Nanobody recognition of a Sharpea iron-dependent repressor

The target is an iron (metal) dependent repressor of the DtxR family, from Sharpea: MEERHLTESEEDYLESVLMITKEKGVCHSVDIVNHLQHRKSSVSVALSKLEEKGYLRKEGRDIILSDAGMKAAMHVYERHLFFKNTLMELGIDENQAEEEACAIEHDISDDTFRRIQARVQELRGEQ

The starting nanobody, numbered sequentially along its chain: QVQLVESGGGLVQPGGSLRLSCAASGSISKYLAIGWYRQAPGKQRELVAHILGRVNTFYADSVKGRFTISRDNAKNTVYLQMNSLKPEDTAVYYCNEVRPRGYGSDGYVDEEYSSWGQGTQVTVSS

The two are predicted to dock like this:
Amino acid sequence: MEERHLTESEEDYLESVLMITKEKGVCHSVDIVNHLQHRKSSVSVALSKLEEKGYLRKEGRDIILSDAGMKAAMHVYERHLFFKNTLMELGIDENQAEEEACAIEHDISDDTFRRIQARVQELRGEQ
Amino acid sequence: QVQLVESGGGLVQPGGSLRLSCAASGSISKYLAIGWYRQAPGKQRELVAHILGRVNTFYADSVKGRFTISRDNAKNTVYLQMNSLKPEDTAVYYCNEVRPRGYGSDGYVDEEYSSWGQGTQVTVSS
Repeated sequence: MEERHLTESEEDYLESVLMITKEKGVCHSVDIVNHLQHRKSSVSVALSKLEEKGYLRKEGRDIILSDAGMKAAMHVYERHLFFKNTLMELGIDENQAEEEACAIEHDISDDTFRRIQARVQELRGEQ
Repeated sequence: QVQLVESGGGLVQPGGSLRLSCAASGSISKYLAIGWYRQAPGKQRELVAHILGRVNTFYADSVKGRFTISRDNAKNTVYLQMNSLKPEDTAVYYCNEVRPRGYGSDGYVDEEYSSWGQGTQVTVSS
């Protein structure tokens, strides 16, 4: 059963761990500081809270998503990737699409996201 | 698009070991995470293990402590080292990208999203 409630900020942290780990092979707290441009103290507090909630753990300096953390991070990442790619298909440049996808992904309900996703899939299938 | 090809299956006795290979035709770093799945006759395909990056691993309870997933980016290959094999591990094993699912979902795999390879047969029999 997937966790039901995370704040927007918590989702950003989990997604950041996922993306950094994909890119660099491992995630350290300094990578998150650089990725989100949050202060070190804020990152430290957020990571400790997410660890307490069971979304991640620390193994030395390595930040490891739990199964629950992976599911949550992948959910946010799916929205991000969908919006970024869709905006780019409409002709928006990659940097702008990235920025706007980040802004959109937290602001719509899951039901709305699924409806948009299904409609886009349907339209691609008619081409 | 990167193709993933499974190999390394075979017939082994209980307690034996096998190493499966998941070879990519292009850069495996394009994938978010790579997973090994298995499907026994008459059963649904299930996730066995996945790896994100170099160190972020997950294992199904049924294989934890016996199987190890690893990744060699230089060879564009993900491995599944299977030790202490049991008859219950008999299945066709597949590798594929671990794809995102919607918020609130219980699992990672949406089989309608993925194209599957032929897999590699593992048979554990006395």

All structures here are computed, and every gain, loss or preservation of binding is a prediction rather than a measurement.

Step 1. Leu52Trp + Gly104Arg alters the starting nanobody, the first parent. Leu52, in CDR2, rests against the target's Leu18, Thr21, Lys22 and Met70, while Gly104, in CDR3, has no lasting contact. The pair is predicted to be severely damaging and is discarded. No reliable binding arrangement emerges. Tryptophan may be too bulky for the space around leucine, although the arginine could also be responsible.

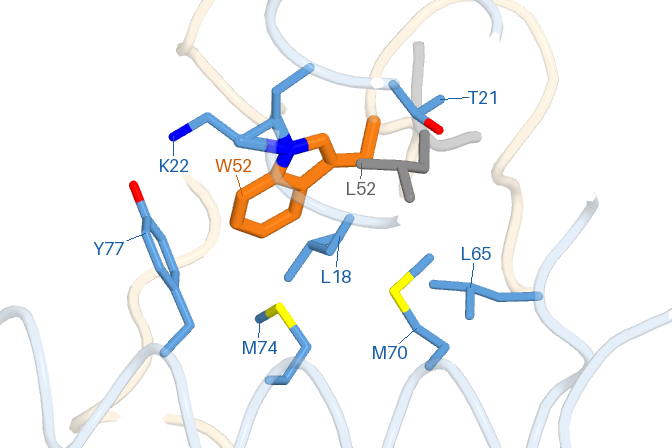
Leu52Trp near target Leu18, Thr21, Lys22 and Met70, with the old side chain in gray, the new one in orange and target residues in blue. Dashes in these pictures mark polar contacts in a single prediction; the text counts only contacts that most of the models share.

Step 2. Leu52Thr + Pro100Gln changes the same leucine along with a CDR3 proline that lies against the target's Met74 and Glu78. The variant ranks far worse than the parent, and again cannot be placed on the target with confidence. Both replacements bring polar groups to positions that supplied hydrocarbon contact, so either could account for the loss.

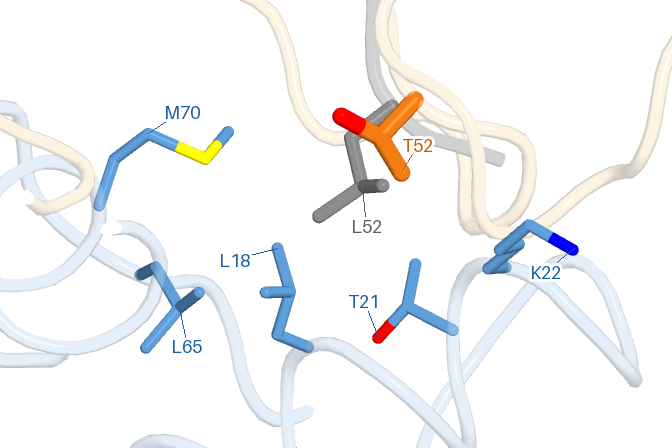
Leu52Thr, superimposed on the parent's pose, with target Leu18, Thr21, Lys22 and Met70.

Step 3. Leu32Pro replaces a CDR1 side chain that contacts the target's Leu18, Lys22 and Tyr77. The modelled interface improves greatly, and this variant becomes the parent. Proline only grazes Lys22, but the nanobody shifts, and its Tyr31 gains a main-chain hydrogen bond with that lysine. A shorter residue that restrains the backbone may let the loop settle more favorably.

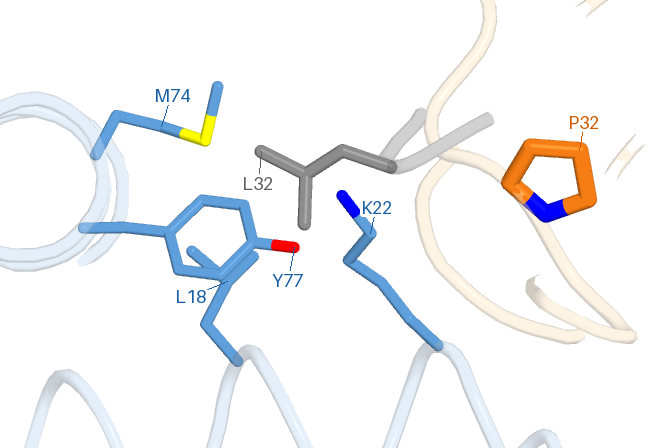
Leu32Pro with target Leu18, Lys22, Met74 and Tyr77.

Step 4. Asn56Gln lengthens a CDR2 amide that touches the target's Ile64 and hydrogen-bonds to the backbone of Leu65. The replacement is predicted to impair binding and is not kept. Glutamine makes the same contacts, so they do not explain the decline. In these surroundings, the extra methylene may add flexibility without any compensating interaction.

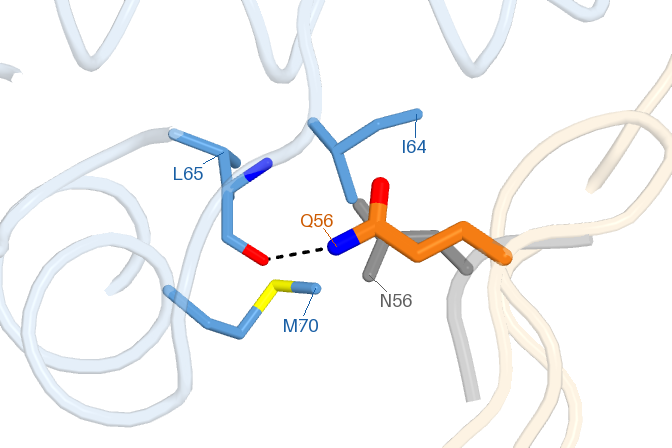
Asn56Gln with target Ile64, Leu65 and Met70.

Step 5. Leu52Asn, made alone, puts an amide among the target's Leu18, Thr21, Lys22 and Met70. It is predicted to be highly damaging, and leucine stays. The model finds no convincing complex. Asparagine is close to leucine in size, which points to polarity as the problem: an amide is costly to bury against largely nonpolar surfaces.

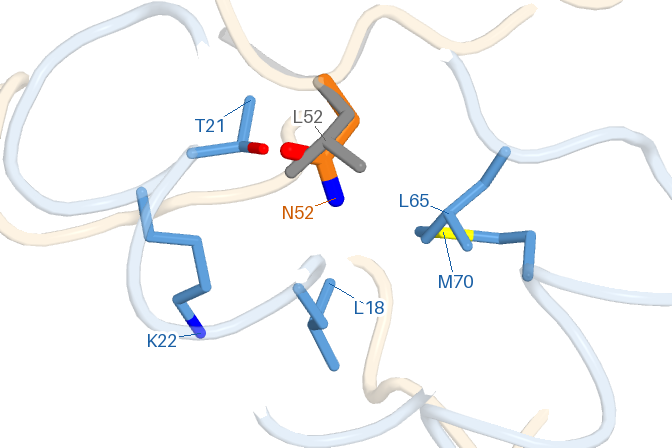
Leu52Asn, superimposed on the parent's pose, with target Leu18, Thr21, Lys22 and Met70.

Step 6. Gly53Asp adds a charged side chain where CDR2 just brushes the target's Thr21 and Gly25. The variant ranks far below the parent and is dropped. With no dependable pose, the cause is uncertain. There may be no room for a side chain, or the loop may need a backbone conformation that glycine adopts most easily.

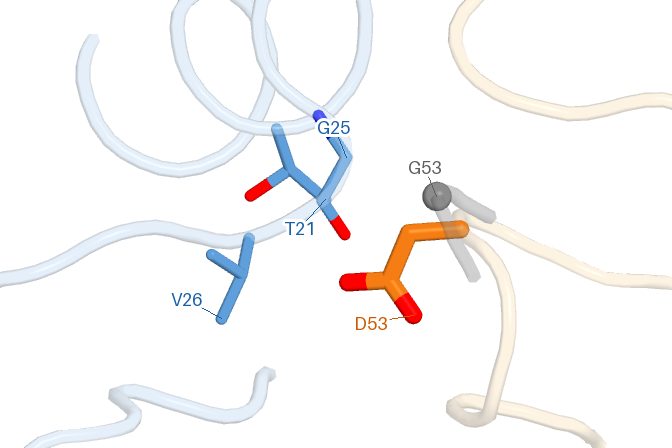
Gly53Asp, superimposed on the parent's pose, with target Thr21, Gly25 and Val26.

Step 7. Arg54Lys + Asn56Gln changes both ends of a short CDR2 segment. Arg54 lies against the target's Gly25 and Val26 and shares a main-chain hydrogen bond with Gly25, while Asn56 meets Ile64 and the Leu65 backbone. The modelled interface deteriorates, so the parent stands. Both hydrogen bonds survive, though lysine loses touch with Val26. Since Asn56Gln alone ranks worse on this parent, the lysine need not be at fault.

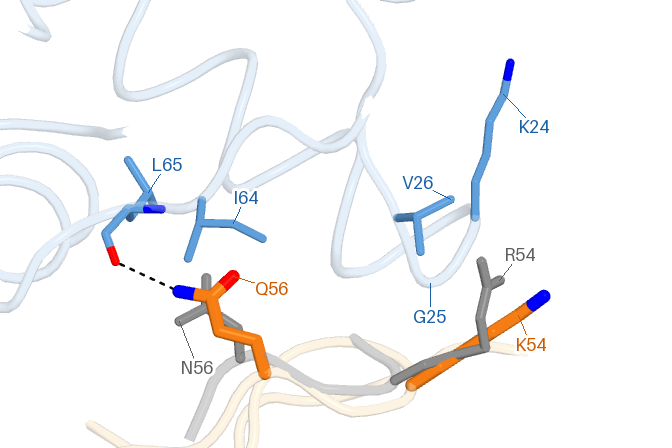
Arg54Lys + Asn56Gln with target Gly25, Val26, Ile64 and Leu65.

Step 8. Ala33Asp + Leu52Val pairs a CDR1 replacement with a smaller hydrocarbon in CDR2. Ala33 lightly touches the target's Lys22 and Met70, and Leu52 contacts both, along with Leu18 and Thr21. The combination is predicted to be advantageous and becomes the parent. Valine retains all of leucine's partners, consistent with a preference for modest nonpolar side chains, while aspartate only skims Lys22 and Met74. The nanobody's Pro32 now presses on Lys22, its Val55 meets Ile64, and its framework Lys64 forms a salt bridge with Asp67. Its Tyr31, however, lets go of Lys22 and Lys24. Neither replacement can be credited separately.

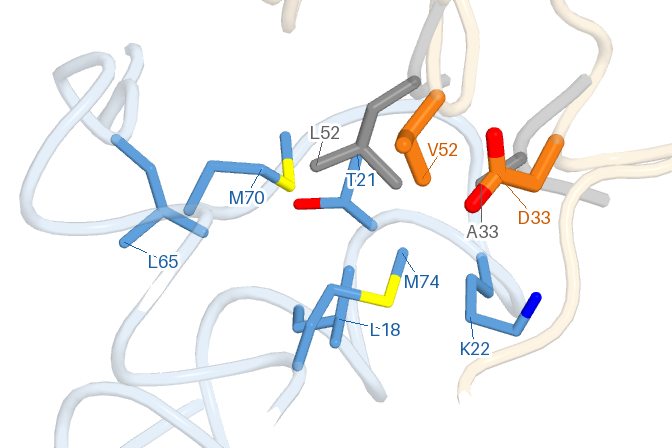
Ala33Asp + Leu52Val with target Leu18, Thr21, Lys22, Met70 and Met74.

Step 9. Arg54Lys is now made alone, at a residue that touches the target's Val26 and hydrogen-bonds to Gly25. It is predicted to be tolerated, ranking about level with the parent, and arginine is retained. Lysine keeps the bond and lies against both residues. A bond between main chains needs no particular side chain, which probably helps these similar, positive residues substitute for each other.

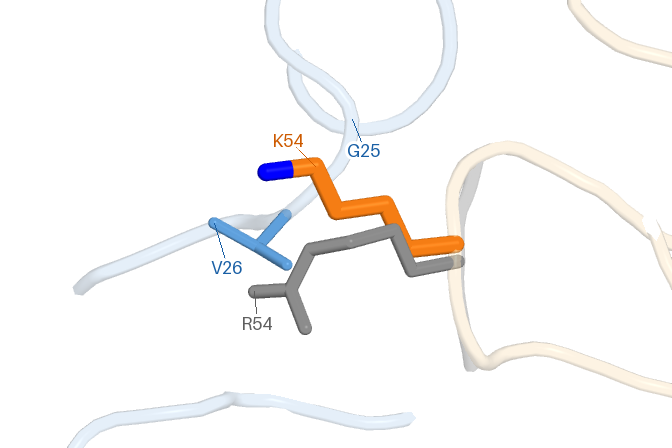
Arg54Lys with target Gly25 and Val26.

Step 10. Tyr108Trp enlarges a CDR3 ring that has no persistent contact with the target. The replacement is predicted to impair binding severely and is rejected. Tryptophan also stays clear of the target, yet the nanobody shifts. Its Tyr103 loses Lys71 and Met74, while its Asn56 gains Met70. The effect appears indirect, perhaps arising from a change in how CDR3 folds.

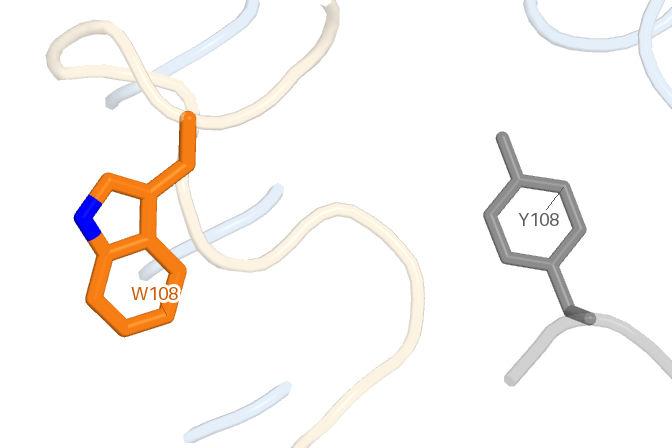
Tyr108Trp, with the parent superimposed on the new pose and no target residue near enough to be drawn.

Step 11. Asn56Gln + Phe58Asn alters neighboring CDR2 side chains. Asn56 contacts the target's Ile64 and Leu65, bonding to the latter's backbone, and Phe58 rests on Asp67 and Met70. The pair ranks better and is carried forward as the parent. Gln56 keeps those interactions and also reaches Met70. Asn58 stays against Met70 while hydrogen-bonding to Asp67 and the Ser66 backbone. Elsewhere, the nanobody's Tyr31 gains Lys24 and Gly25 and its Val55 gains Val26, while Pro32 leaves Lys22 and Val52 leaves Met70. An amide plausibly suits the polar Ser66 and Asp67 better than a phenyl ring does. Glutamine was unfavorable in step 4, so either Asn58 outweighs its cost or the changed surroundings now accommodate it.

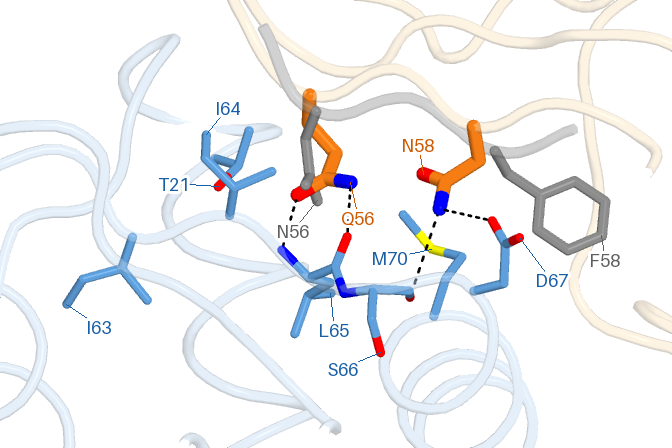
Asn56Gln + Phe58Asn with target Ile64, Leu65, Ser66, Asp67 and Met70.

Step 12. His50Gln + Arg101Thr replaces a CDR2 ring lying on the target's Met70 and a CDR3 arginine touching Glu78. The modelled interface deteriorates sharply, and neither is kept. Glutamine scarcely reaches Met70, although threonine still meets Glu78. The nanobody's Val52, Gln56 and Pro100 lose Leu18, Ile64 and Met74, respectively, while its Asp33 gains a salt bridge with Lys22. Removing either the ring or the positive charge near Glu78 could underlie this loosening.

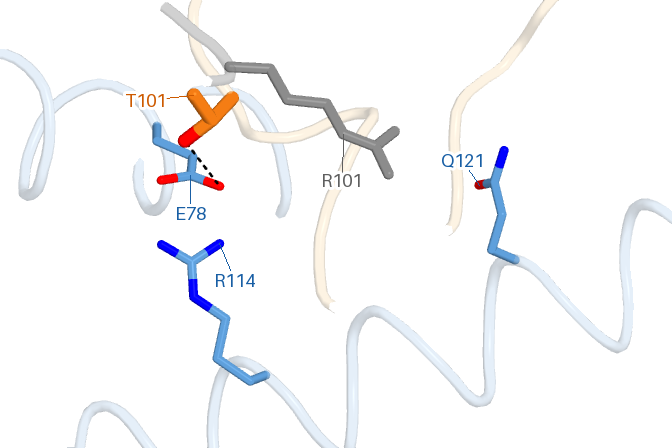
Arg101Thr with target Glu78, Arg114 and Gln121.

Step 13. Asp33Glu extends an acidic side chain that only grazes the target's Lys22 and Met74. The variant ranks far worse, so aspartate remains. Glutamate does form a salt bridge with Lys22 and lies against Met74, and the nanobody's Pro32 regains Lys22. However, its Tyr31 loses Lys24 and Gly25. The longer side chain may displace CDR1, and an exposed ion pair often contributes little because both charges are already well hydrated.

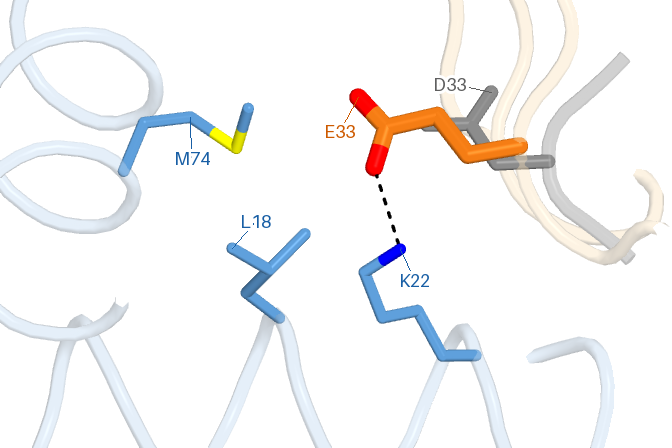
Asp33Glu with target Leu18, Lys22 and Met74.

Step 14. Tyr31Trp + Arg54Glu acts around the target's Lys24 and Gly25. Tyr31 lies against both, and Arg54 touches Gly25 and hydrogen-bonds to the backbone of each. The pair is predicted to be damaging and is set aside. Tryptophan preserves the tyrosine's contacts. Glutamate keeps the main-chain bond with Gly25 and touches Val26, but the bond to Lys24 disappears. A carboxylate cannot donate a hydrogen bond to a backbone carbonyl, which may explain the decline, though the larger ring could also contribute.

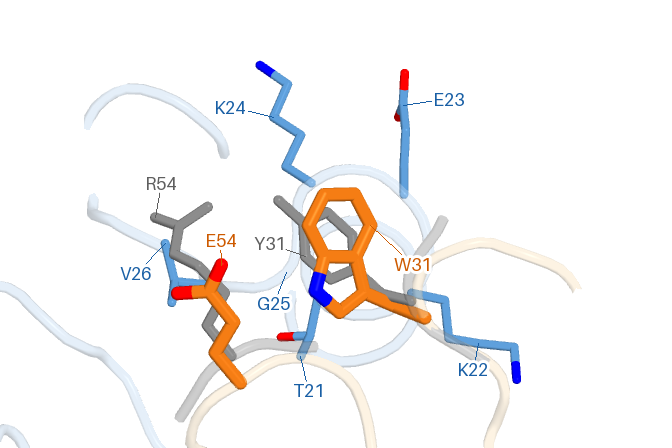
Tyr31Trp + Arg54Glu with target Lys24, Gly25 and Val26.

Step 15. Tyr31Phe + His50Asn removes a hydroxyl from the ring on the target's Lys24 and Gly25, and shortens the residue on Met70. The modelled interface deteriorates greatly, leaving the parent in place. Phenylalanine keeps its contacts and adds a main-chain bond with Lys22, but Asn50 has no stable partner. The nanobody shifts, its Asn58 losing the bond to Asp67 and its Tyr103 losing Lys71, while its Asp61 moves away from the like-charged Asp67. Together with step 12, this suggests that His50 matters, although it is never replaced alone.

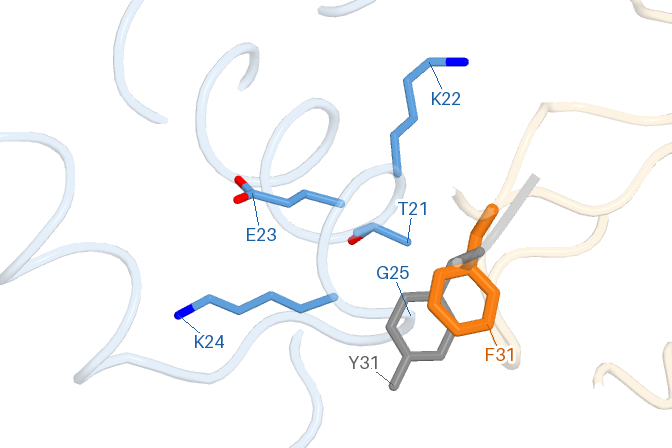
Tyr31Phe with target Lys22, Lys24 and Gly25.

Step 16. Gln56Val + Asn58Met substitutes nonpolar side chains for the amides that hydrogen-bond to the target's Leu65, Ser66 and Asp67. The pair is predicted to impair binding greatly and is abandoned. Neither new residue maintains contact. The nanobody moves, and its His50 and Val52 lose Met70 and Leu18, although its Asp33 pairs with Lys22. Valine and methionine cannot reproduce the side-chain hydrogen bonds, which probably anchor this edge of the interface.

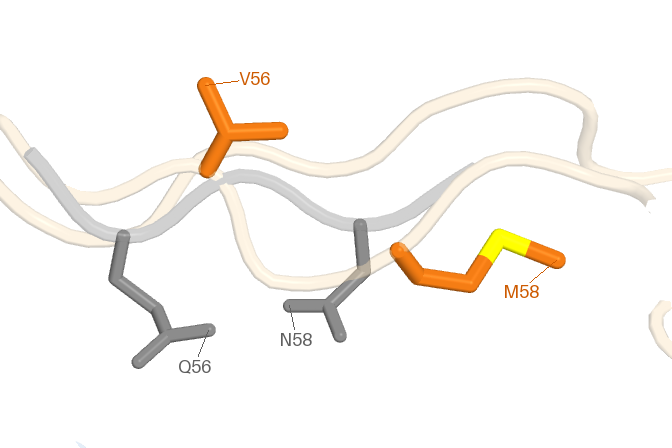
Gln56Val + Asn58Met, with the parent superimposed on the new pose and no target residue near enough to be drawn.

Step 17. Gly53Tyr + Tyr103His changes the glycine beside the target's Thr21 and Gly25, and a CDR3 ring spanning Met70, Lys71 and Met74. The variant ranks far worse and is not adopted. No credible complex is obtained. Crowding at position 53 would agree with step 6, but the smaller, more polar histidine might also cover the methionines poorly.

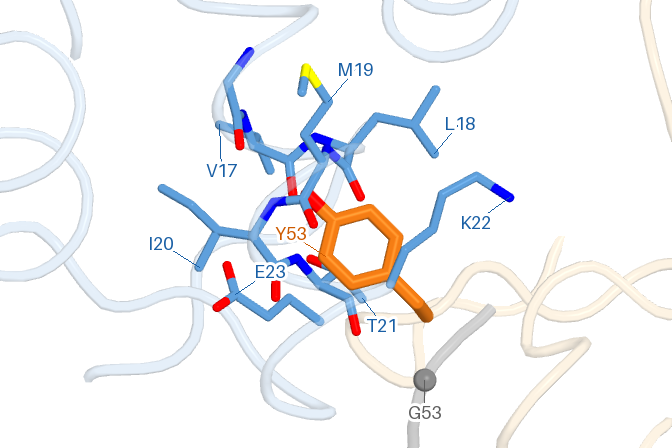
Gly53Tyr, superimposed on the parent's pose, with target Leu18, Thr21 and Lys22.

Step 18. Asp33Ala + Gln56Asn restores two starting residues. Asp33 brushes the target's Lys22 and Met74, while Gln56 contacts Ile64, Leu65 and Met70 and bonds to the Leu65 backbone. The reversal is predicted to be strongly damaging and is discarded. Alanine only skims Met74, and asparagine retains just Ile64. As the nanobody shifts, its His50 and Asn58 lose Met70 and its Val55 loses Ile64, though Val52 regains Met70. Glutamine's reach may be needed once position 58 is asparagine, but the loss of aspartate could matter too.

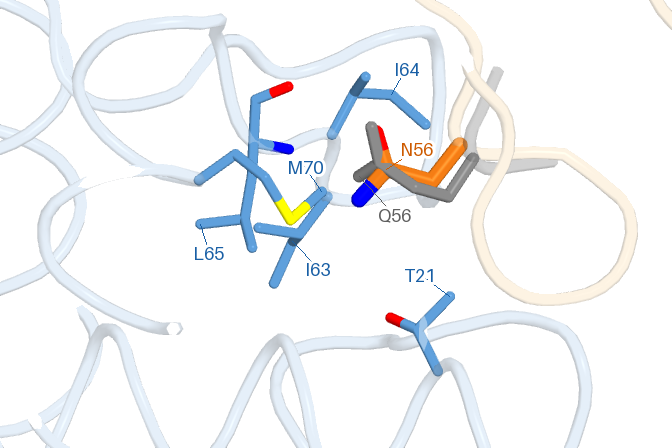
Gln56Asn with target Ile64, Leu65 and Met70.

The best design is that of step 11, carrying Leu32Pro + Ala33Asp + Leu52Val + Asn56Gln + Phe58Asn. It ranks far better than the starting nanobody and has a confidently modelled interface: QVQLVESGGGLVQPGGSLRLSCAASGSISKYPDIGWYRQAPGKQRELVAHIVGRVQTNYADSVKGRFTISRDNAKNTVYLQMNSLKPEDTAVYYCNEVRPRGYGSDGYVDEEYSSWGQGTQVTVSS

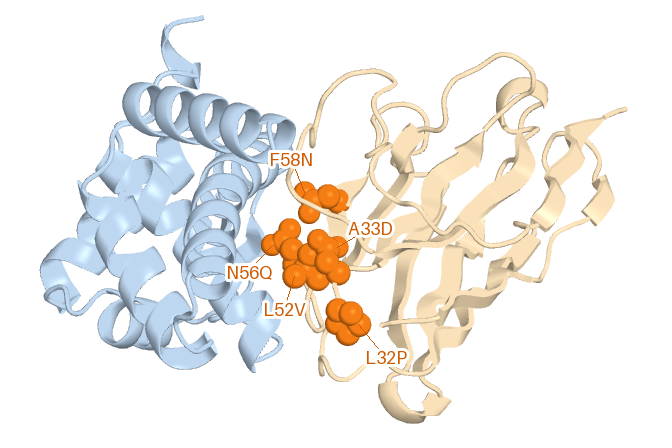
The final complex, with the target in pale blue, the nanobody in pale orange and side chains that differ from the start as orange spheres.

The predictions favor an interface built around CDR2. Nanobody position 52 suits a modest hydrophobic side chain against the target's Leu18, Thr21 and Lys22, followed by glycine at 53. Position 54 bonds to Gly25 through its main chain and accepts arginine or, where tested alone, lysine. Val55 covers the target's Val26 and Ile64. Gln56 and Asn58 are favored as a pair, hydrogen-bonding along the target's Leu65, Ser66 and Asp67, and joining His50 around Met70.

The other loops flank this core. In CDR1, the models prefer proline to leucine at 32 and aspartate to glutamate at 33, with Tyr31 against the target's Lys24 and Gly25. In CDR3, Pro100, Arg101 and Tyr103 cover the helical surface from Met70 to Leu81, though none is tested alone. Framework Lys64 supplies a positive partner for the target's Asp67.

The predictions argue against polar residues at 52, side chains at 53, nonpolar replacement of both amides at 56 and 58, and tryptophan at the noncontacting position 108. With less certainty, they also disfavor tryptophan at 52, glutamate at 54 and removal of His50. A salt bridge to the target's Lys22 is not worth pursuing at the expense of the surrounding fit, since every variant that gains one ranks far worse.